The target is a winged helix-turn-helix transcriptional regulator from Halobacteriales, or possibly one domain of it.

Target sequence: MSETRDRVAAQVRETPGIHFNGLVRALDLAPGQVQYHLGRLRSADSIAEQRLYGRTHYYPPSYDEWERRALALLSRETASDVVAALLDEGTARPSAVAERVGIARSTLEWHLDRLVEQDLVRKERDARNRVTLALARPEETARLLRRATPSLPGRLVDRFTRLIDHLLEE

Starting minibinder sequence: MSEEERKEAERRRLMRKARQAIKRHRWFVRTILKINGEVDPELTLEGIEQATEHHIGALRKIRERIEAL

Backbone model:
């Protein structure tokens, strides 16, 4: 029907879990135009929406509840960085994850609360009763991570570069 | 603290930085391969190349600082 509406639908298919401001930026459209076309698409059951942690996220209708929640959280940079670290390590202590991502322990705990609540990450105890972190569904999470954050490879390079430069400066 | 003690302490600190840089480079390579290596191998290898060039530069700077002690 509308070429603009088709562009909105295509962007949601390409980046499932994208939030409203992400759509506005990706399409370079006025927010009112984006909102109007999202309304039309939702009324036609061509997209689904879900509000999570203060943002509305948009999806093709084929994603189930867990997948939607996962995509929404994985669209957030720090959450996706934490998940990527756990994908690589399998299991890890919280301090090791915080060091690897380059964030404060308190920042990590804030993100972990959400990741655990939405069943992306599990907190486990080792034989010495110390907390370890693991992905609840590592294969499914890896598949969704790539879809939710296409910028992640570039961000990994940039983060590595910054961490190394900071390390050299002390 | 004597001059020799300060130089030795600085040498140990620089070696700790080198070990940390190596660990971070390894983490980066494994992560980008796992996430993107089969889906977009050209972008993956480009990112690894860029990061590895930066890594080589960092190790060279650390070596030069050790030699200057």
């Amino acid at each position: 029907m509308s070429e603009t509406r088709d562009r909105v639908a295509a962007q949601v298919r390409e980046t499932p879990g994208i939030h409203f401001n992400g759509l506005v930026r990706a399409l370079d459209l006025a927010p009112g135009q984006v909102q109007y076309h999202l309304g039309r698409l939702r009324s036609a059951d061509s997209i689904a929406e879900q509000r999570l942690y203060g943002r509305t996220h948009y999806y093709p209708p084929s994603y189930d509840e867990w997948e939607r929640r996962a995509l929404a959280l994985l669209s957030r940079e720090t959450a996706s960085d934490v998940v990527a670290a756990l994908l690589d390590e399998g299991t890890a202590r919280p301090s090791a994850v915080a060091e690897r991502v380059g964030i404060a322990r308190s920042t990590l705990e804030w993100h972990l609360d959400r990741l655990v609540e939405q069943d992306l990450v599990r907190k486990e105890r080792d034989a010495r009763n110390r907390v370890t972190l693991a992905l609840a569904r590592p294969e499914e999470t890896a598949r969704l991570l790539r879809r939710a954050t296409p910028s992640l490879p570039g961000r990994l390079v940039d983060r590595f570069t910054r961490l190394i430069d900071h390390l050299l400066e002390e | 603290m004597s001059e020799e003690e300060r130089k030795e302490a600085e040498r140990r600190r620089l070696m700790r930085k080198a070990r940390q840089a190596i660990k971070r480079h390894r983490w980066f390579v494994r992560t980008i391969l796992k996430i993107n290596g089969e889906v977009d191998p050209e972008l993956t290898l480009e990112g690894i190349e860029q990061a590895t060039e930066h890594h080589i530069g960092a190790l060279r700077k650390i070596r030069e600082r050790i030699e200057a002690l």

All structures and binding outcomes here are computed predictions, not measurements.

## Positions 24 and 28

The starting design is the first incumbent. The edits are R to K at position 24 and F to Q at position 28, in the binder's first helix. R24 rests on target F160, L163 and I164, and F28 on target L156, V157 and F160.

As a result of these edits, much predicted affinity is lost. No reliable pose emerges. Glutamine probably suits this greasy surface poorly, though the lysine may also contribute.

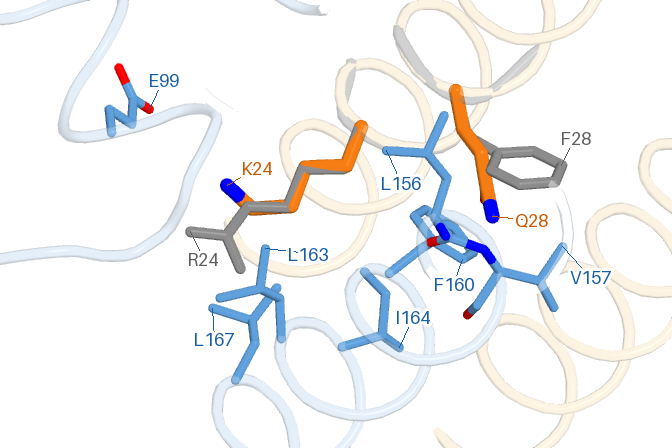
R to K at position 24 and F to Q at position 28 near target L156, V157, F160, L163 and I164, with old side chains gray, new ones orange and target residues blue. Throughout, dashed lines are the polar contacts of just the one model drawn; the text counts only contacts that most of the models share.

## Positions 17 and 30

The edits are K to Y at position 17 and R to T at position 30. K17 touches target L167 and hydrogen-bonds to its backbone, while R30 forms salt bridges with target D88 and E89.

In silico, affinity declines sharply relative to the incumbent. The model cannot place this variant with confidence, so the cause is unclear.

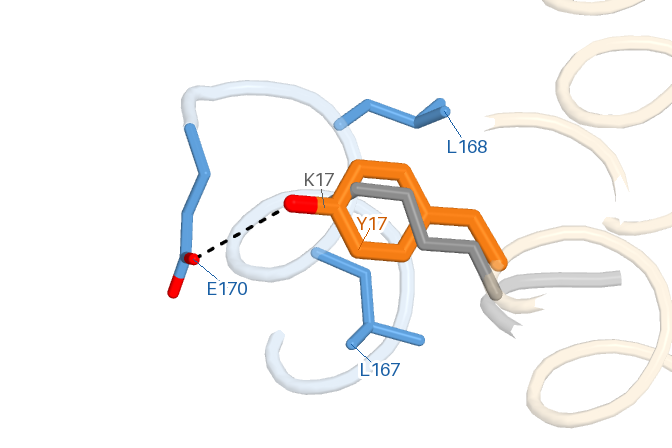
K to Y at position 17, with target L167, L168 and E170.

## Positions 31 and 55

The edits are T to E at position 31 and H to Y at position 55. T31 contacts target A84 and hydrogen-bonds to target R100. H55, in the second helix, grazes target F160.

The edits render the modelled binder about as sticky as before, and neither is kept. The pose shifts: E31 meets target L156, Y55 lies against target F160, and binder R30 loses its salt bridge to target D88. Gains and losses may cancel.

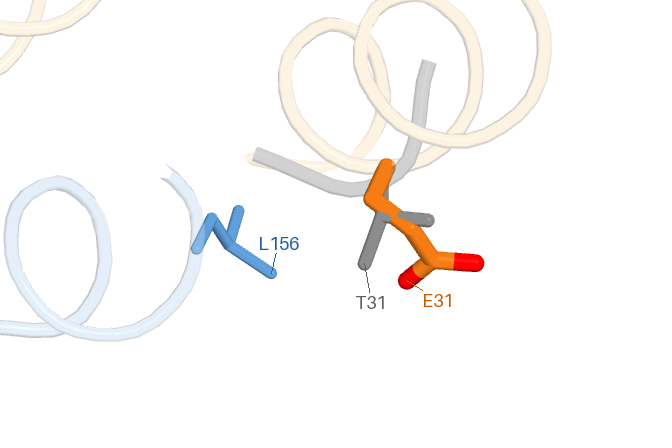
T to E at position 31 beside target L156, with the old binder overlaid on the new pose.

## Positions 31 and 54

The edits are T to I at position 31 and H to S at position 54. T31 sits by target A84 and R100. H54 covers target T161 and I164 and hydrogen-bonds to target D165.

Edited this way, the binder is predicted to bind far less strongly. Its placement is uncertain. Serine may be too short to replace the ring at 54, but the isoleucine could also be responsible.

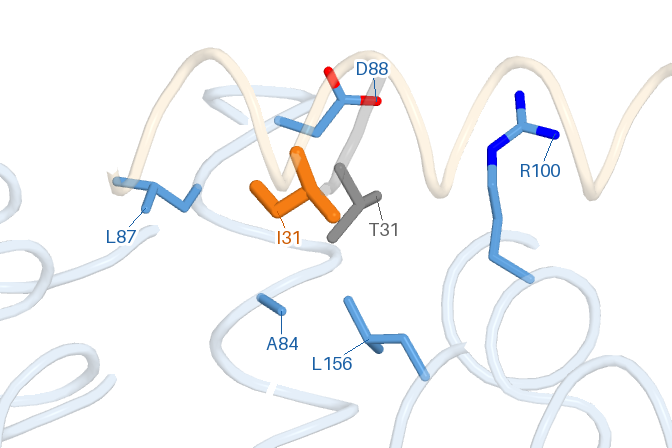
T to I at position 31, with target A84, L87, D88, R100 and L156.

## Positions 24 and 27

The edits are R to L at position 24 and W to Y at position 27. R24 lies across target F160, L163 and I164. W27 leans on target R100 and hydrogen-bonds to target E89.

Binding is expected to stay level with the incumbent, which remains. L24 keeps arginine's packing partners, suggesting that this site needs hydrocarbon more than charge. Y27 loses the bond to E89 but stays against R100.

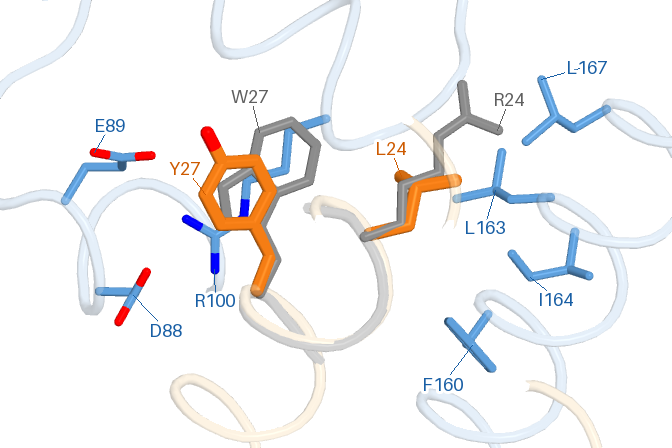
R to L at position 24 and W to Y at position 27, with target E89, R100, F160, L163 and I164.

## Positions 23 and 30

The edits are K to R at position 23 and R to G at position 30. K23 pairs with target E99, and R30 with target D88 and E89.

This variant's predicted binding is on par with the incumbent's, and it is not adopted. R23 hardly reaches E99, and G30 hardly reaches D88. These salt bridges appear dispensable here, although a new contact between binder I35 and target L87 may compensate.

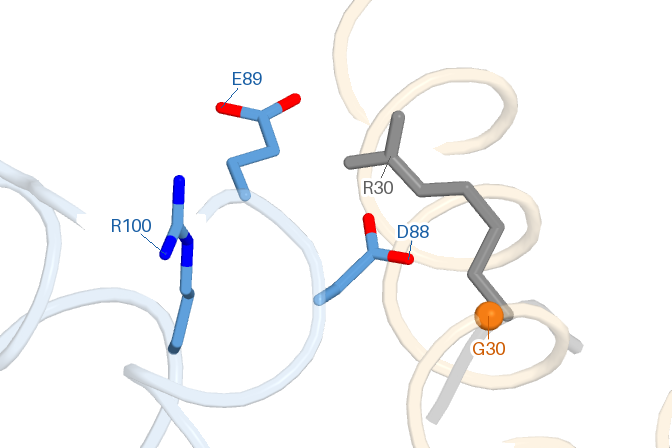
R to G at position 30, with target D88, E89 and R100.

## Positions 24 and 34

The edits are R to K at position 24 and K to P at position 34. R24 covers the patch around target F160. K34 touches target L87 and D88 and hydrogen-bonds to the L87 backbone.

With these edits, a large share of computed affinity is lost. No dependable pose is found. Proline probably disturbs the first helix, but both variants with K24 fare badly, so lysine remains suspect too.

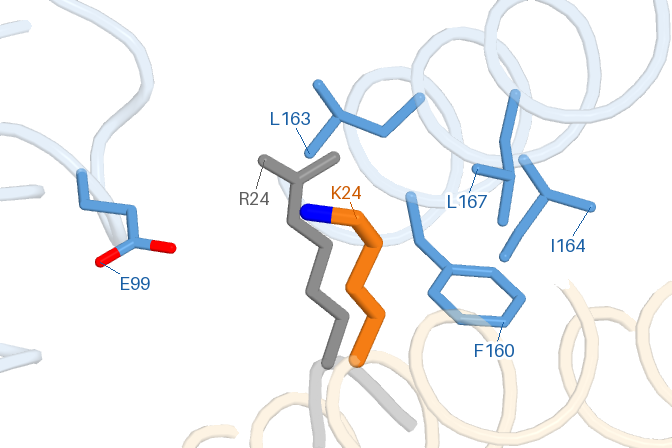
R to K at position 24, with target E99, F160, L163 and I164.

## Positions 13 and 51

The edits are R to L at position 13 and A to S at position 51. R13 forms a salt bridge with the target's terminal E170, and A51 sits against target F160.

In silico, affinity declines relative to the incumbent. L13 makes no lasting contact, while S51 still touches F160. The lost charge pair or a hydroxyl beside a nonpolar ring could each explain the drop.

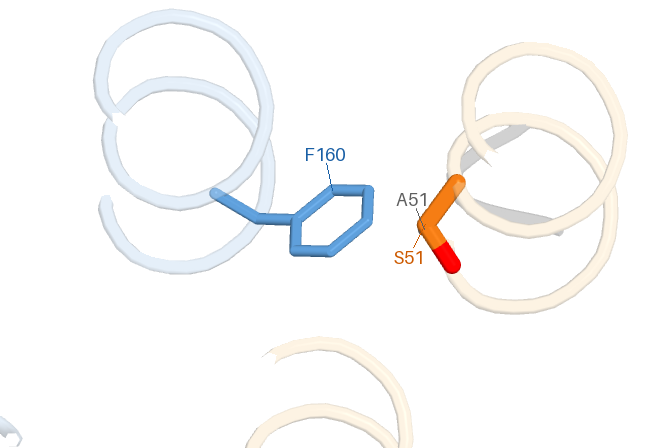
A to S at position 51, beside target F160.

## Positions 35 and 36

The edits are I to L at position 35 and N to F at position 36, late in the first helix. I35 contacts target A84, L145 and L152, and N36 touches target P153.

The edits render the modelled binder stickier, and this variant becomes the incumbent. L35 keeps L145 and makes a backbone hydrogen bond with target R146. F36 spreads over L152 and P153, plausibly covering this nonpolar spot better than asparagine, though neither edit is tested alone.

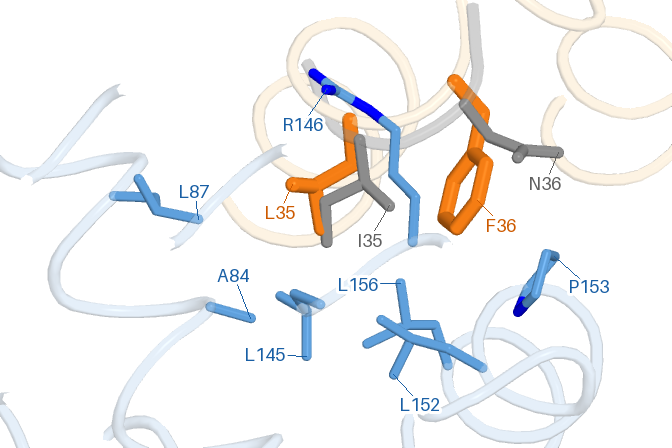
I to L at position 35 and N to F at position 36, with target L145, R146, L152 and P153.

## Positions 24 and 54

The edits are R to L at position 24 and H to Y at position 54. Besides its hydrophobic contacts, R24 now hydrogen-bonds to the backbone of target E99 and R100. H54 touches target T161 and I164 and bonds to target D165.

So edited, the binder is predicted to bind more strongly, and both edits are carried forward. L24 rests on target F160 and L163. Y54 retains histidine's contacts and also packs against D165. The longer ring may fit this helix face better, but the gain belongs to the pair.

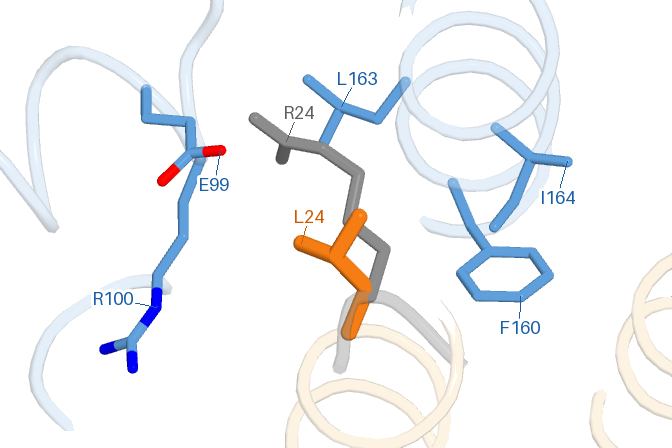
R to L at position 24, with target E99, R100, F160, L163 and I164.

## Positions 30 and 54

The edits are R to A at position 30 and Y to A at position 54. R30 pairs with target D88, and Y54 spans target T161, I164 and D165.

Binding is expected to fall far below the incumbent's. A30 still touches D88 without the salt bridge, while A54 only brushes target F160 and I164. Since glycine was tolerated at 30 in an earlier background, losing the tyrosine is the likelier cause.

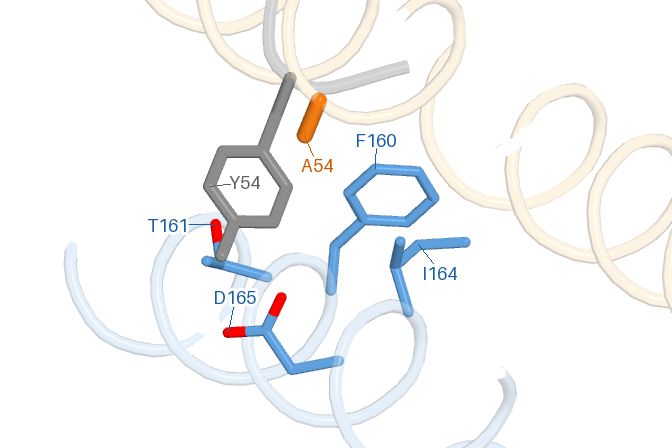
Y to A at position 54, with target F160, T161, I164 and D165.

## Positions 27 and 30

The edits are W to D at position 27 and R to K at position 30. W27 lies among target A85, D88, R100 and L156, and R30 pairs with D88.

This variant's predicted binding is much weaker than the incumbent's. Neither new residue holds a stable contact. Aspartate probably hurts by removing a broad ring and bringing negative charge near target D88 and E89.

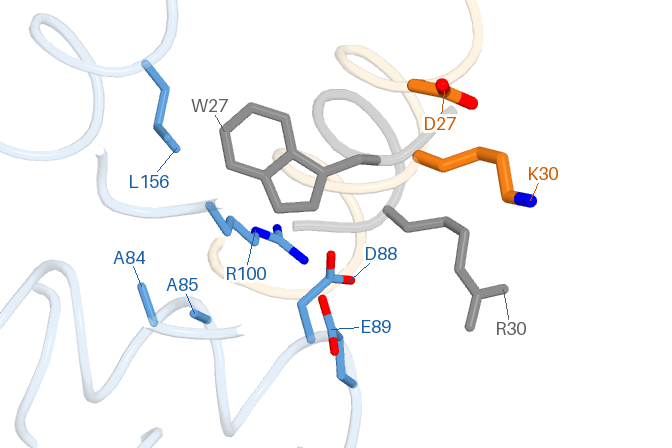
W to D at position 27 and R to K at position 30, with target A85, D88, E89, R100 and L156.

## Positions 35 and 65

The edits are L to F at position 35 and R to F at position 65. L35 nestles against target L87, A142 and L145. R65, late in the second helix, hydrogen-bonds to the backbone of target L168.

As a result, predicted affinity drops steeply. F65 cannot make that bond and loses touch with the target. F35 reaches target L87, L145, R146 and L152, but binder W27 slips off target D88 and L156. Crowding at 35 or the lost bond may be to blame.

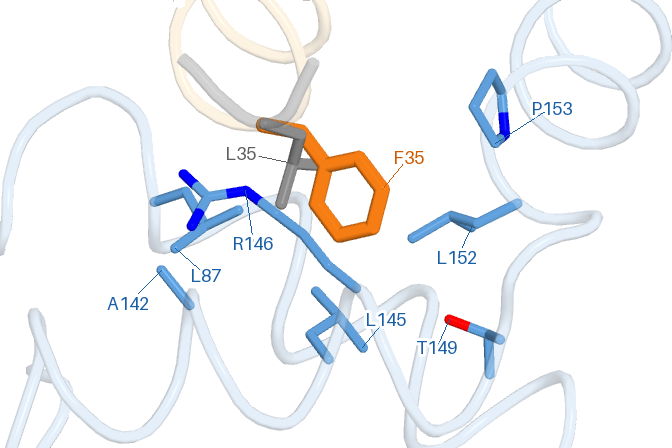
L to F at position 35, with target L87, A142, L145, R146 and L152.

## Positions 20 and 27

The edits are Q to K at position 20 and W to Q at position 27. Q20 touches target L167 and hydrogen-bonds to target E99. W27 contacts target A85, D88, R100 and L156.

In silico, affinity falls below the incumbent's. K20 keeps L167 and forms a salt bridge with E99, but Q27 retains only R100. The new charge pair apparently cannot make up for the missing ring.

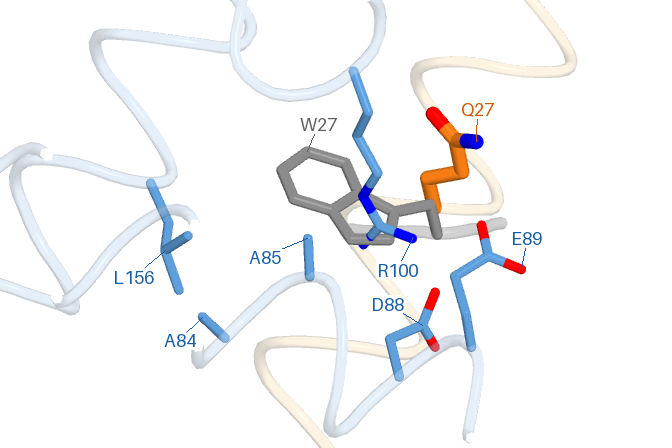
W to Q at position 27, with target A85, D88, R100 and L156.

## Positions 30 and 34

The edits are R to H at position 30 and K to V at position 34. R30 pairs with target D88, and K34 lies along target L87, bonding to its backbone.

The edits render the modelled binder far less sticky. H30 still hydrogen-bonds to D88, whereas V34 leaves L87 and merely skims target R146. Short, branched valine cannot supply lysine's reach or its hydrogen bond, which may explain much of the loss.

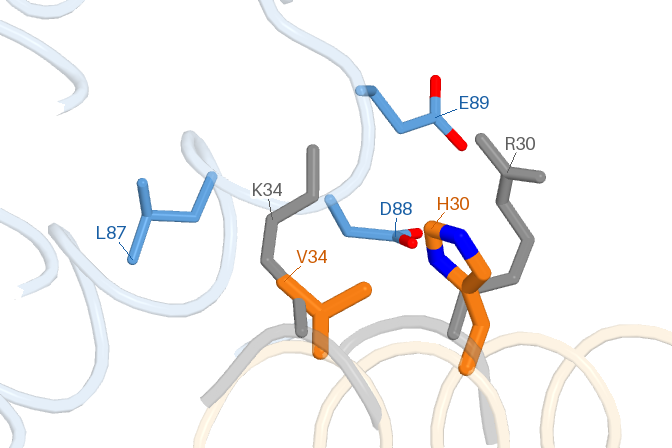
R to H at position 30 and K to V at position 34, with target L87, D88 and E89.

## Positions 32 and 35

The edits are I to Y at position 32 and L to I at position 35, the latter restoring the starting residue. I32 has no lasting target contact in the incumbent, while L35 meets target L87, A142, L145 and R146.

With these edits, the binder is predicted to bind more strongly, and the variant becomes the incumbent. Y32 covers target P153, L156 and V157 and hydrogen-bonds to the P153 backbone. I35 contacts target L87, L145, R146 and L152. Tyrosine plausibly fills unused space, though the reversion may help too.

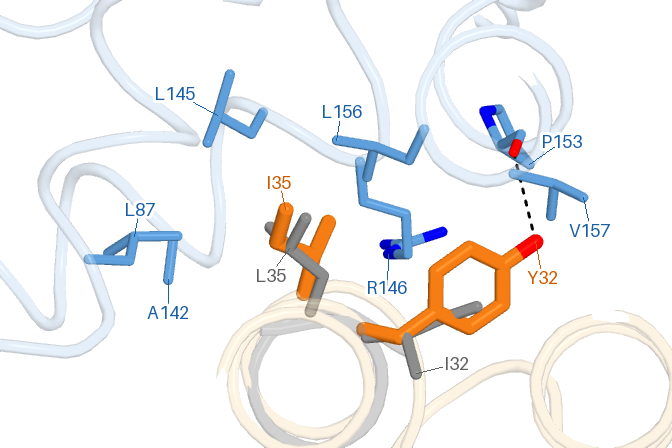
I to Y at position 32 and L to I at position 35, with target L87, L145, P153, L156 and V157.

## Positions 25 and 43

The edits are H to E at position 25 and L to Y at position 43. H25 touches target F160, and L43, in the second helix, touches target P153.

Binding is expected to decrease greatly relative to the incumbent. E25 stays against F160, while Y43 no longer holds P153. Both a charge beside a nonpolar ring and the lost leucine contact are plausible costs.

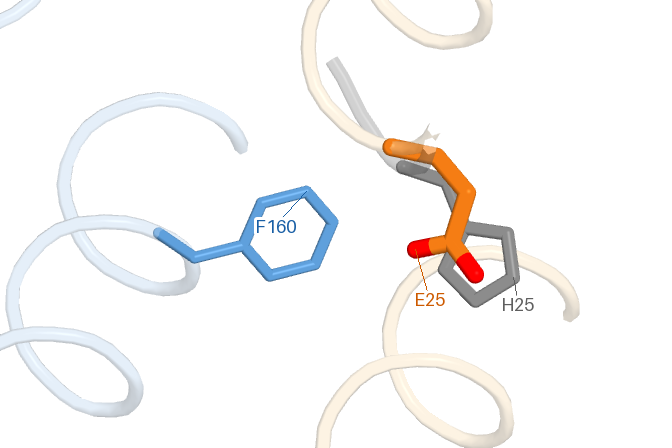
H to E at position 25, beside target F160.

## Positions 21 and 24

The edits are A to G at position 21 and L to P at position 24. A21 grazes target I164 and L167, and L24 contacts target R100, F160, L163 and I164.

Here the computed binding is far weaker than the incumbent's. G21 still grazes the same residues, and P24 keeps just F160 and L163. Glycine and proline both tend to destabilize helices, which may be why binder R13 and K17 lose their bonds to the backbone of target E170.

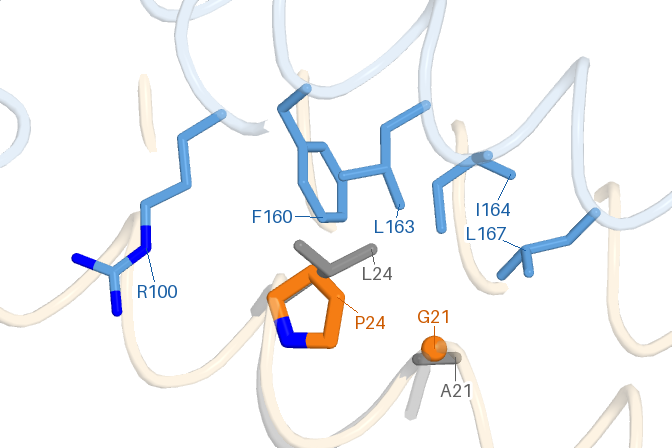
A to G at position 21 and L to P at position 24, with target F160, L163, I164 and L167.

## Positions 39 and 54

The edits are V to W at position 39 and Y to R at position 54. V39, in the loop between the binder's helices, touches target R146. Y54 covers target T161, I164 and D165.

As a result of these edits, predicted affinity is lost. W39 finds no partner beyond R146. R54 keeps T161 and I164 and forms a salt bridge with D165. A flat ring may serve better there than a flexible charged chain, but the tryptophan could share the blame.

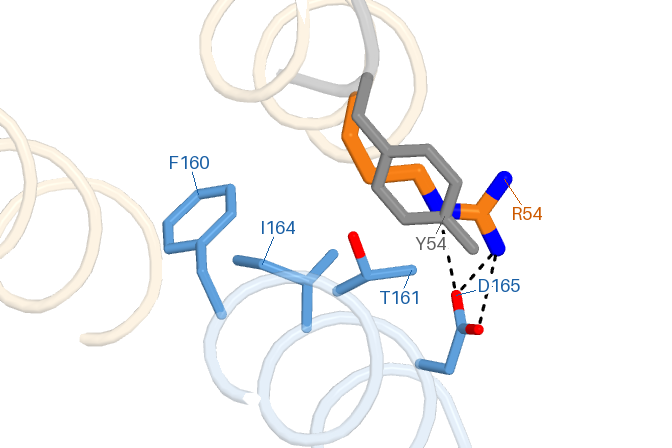
Y to R at position 54, with target F160, T161, I164 and D165.

## What the predictions favor

The best design is the variant that introduced Y32, and it is predicted to bind far better than the start, with a confidently modelled interface. Its net edits are R to L at position 24, I to Y at position 32, N to F at position 36 and H to Y at position 54.

Final sequence: MSEEERKEAERRRLMRKARQAIKLHRWFVRTYLKIFGEVDPELTLEGIEQATEYHIGALRKIRERIEAL

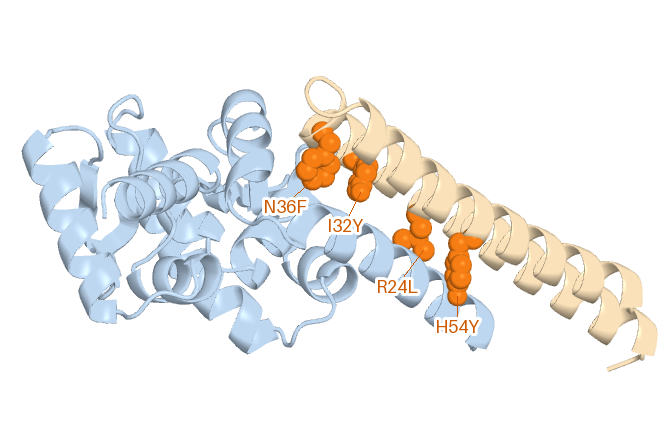
The whole final complex, with the target pale blue, the binder pale orange and side chains that differ from the start as orange spheres.

The predictions favor broad nonpolar coverage of the target helix running from L152 to L168. Binder L24, F28, Y32 and F36 line up along it, with leucine on target F160, L163 and I164 and the aromatic rings covering target L152 through F160. Position 54 does best with tyrosine, which both packs and hydrogen-bonds at target D165. Alongside, the models favor an aromatic residue at 27 against target R100 and a medium aliphatic residue at 35 against target L87 and L145.

At the edges, the favored designs keep long basic side chains at binder positions 13, 17, 34 and 65, which hydrogen-bond to the target's backbone. Salt bridges look less decisive: those at 23 and 30 can be lost together, and new ones at 20 and 54 come without a net predicted gain.

Because edits come in pairs, individual blame is tentative. Still, the predictions argue against proline in the first helix, small residues at 54, replacing the rings at 27 or 28 with polar side chains, and acidic or hydroxyl groups at 25 or 51 beside target F160.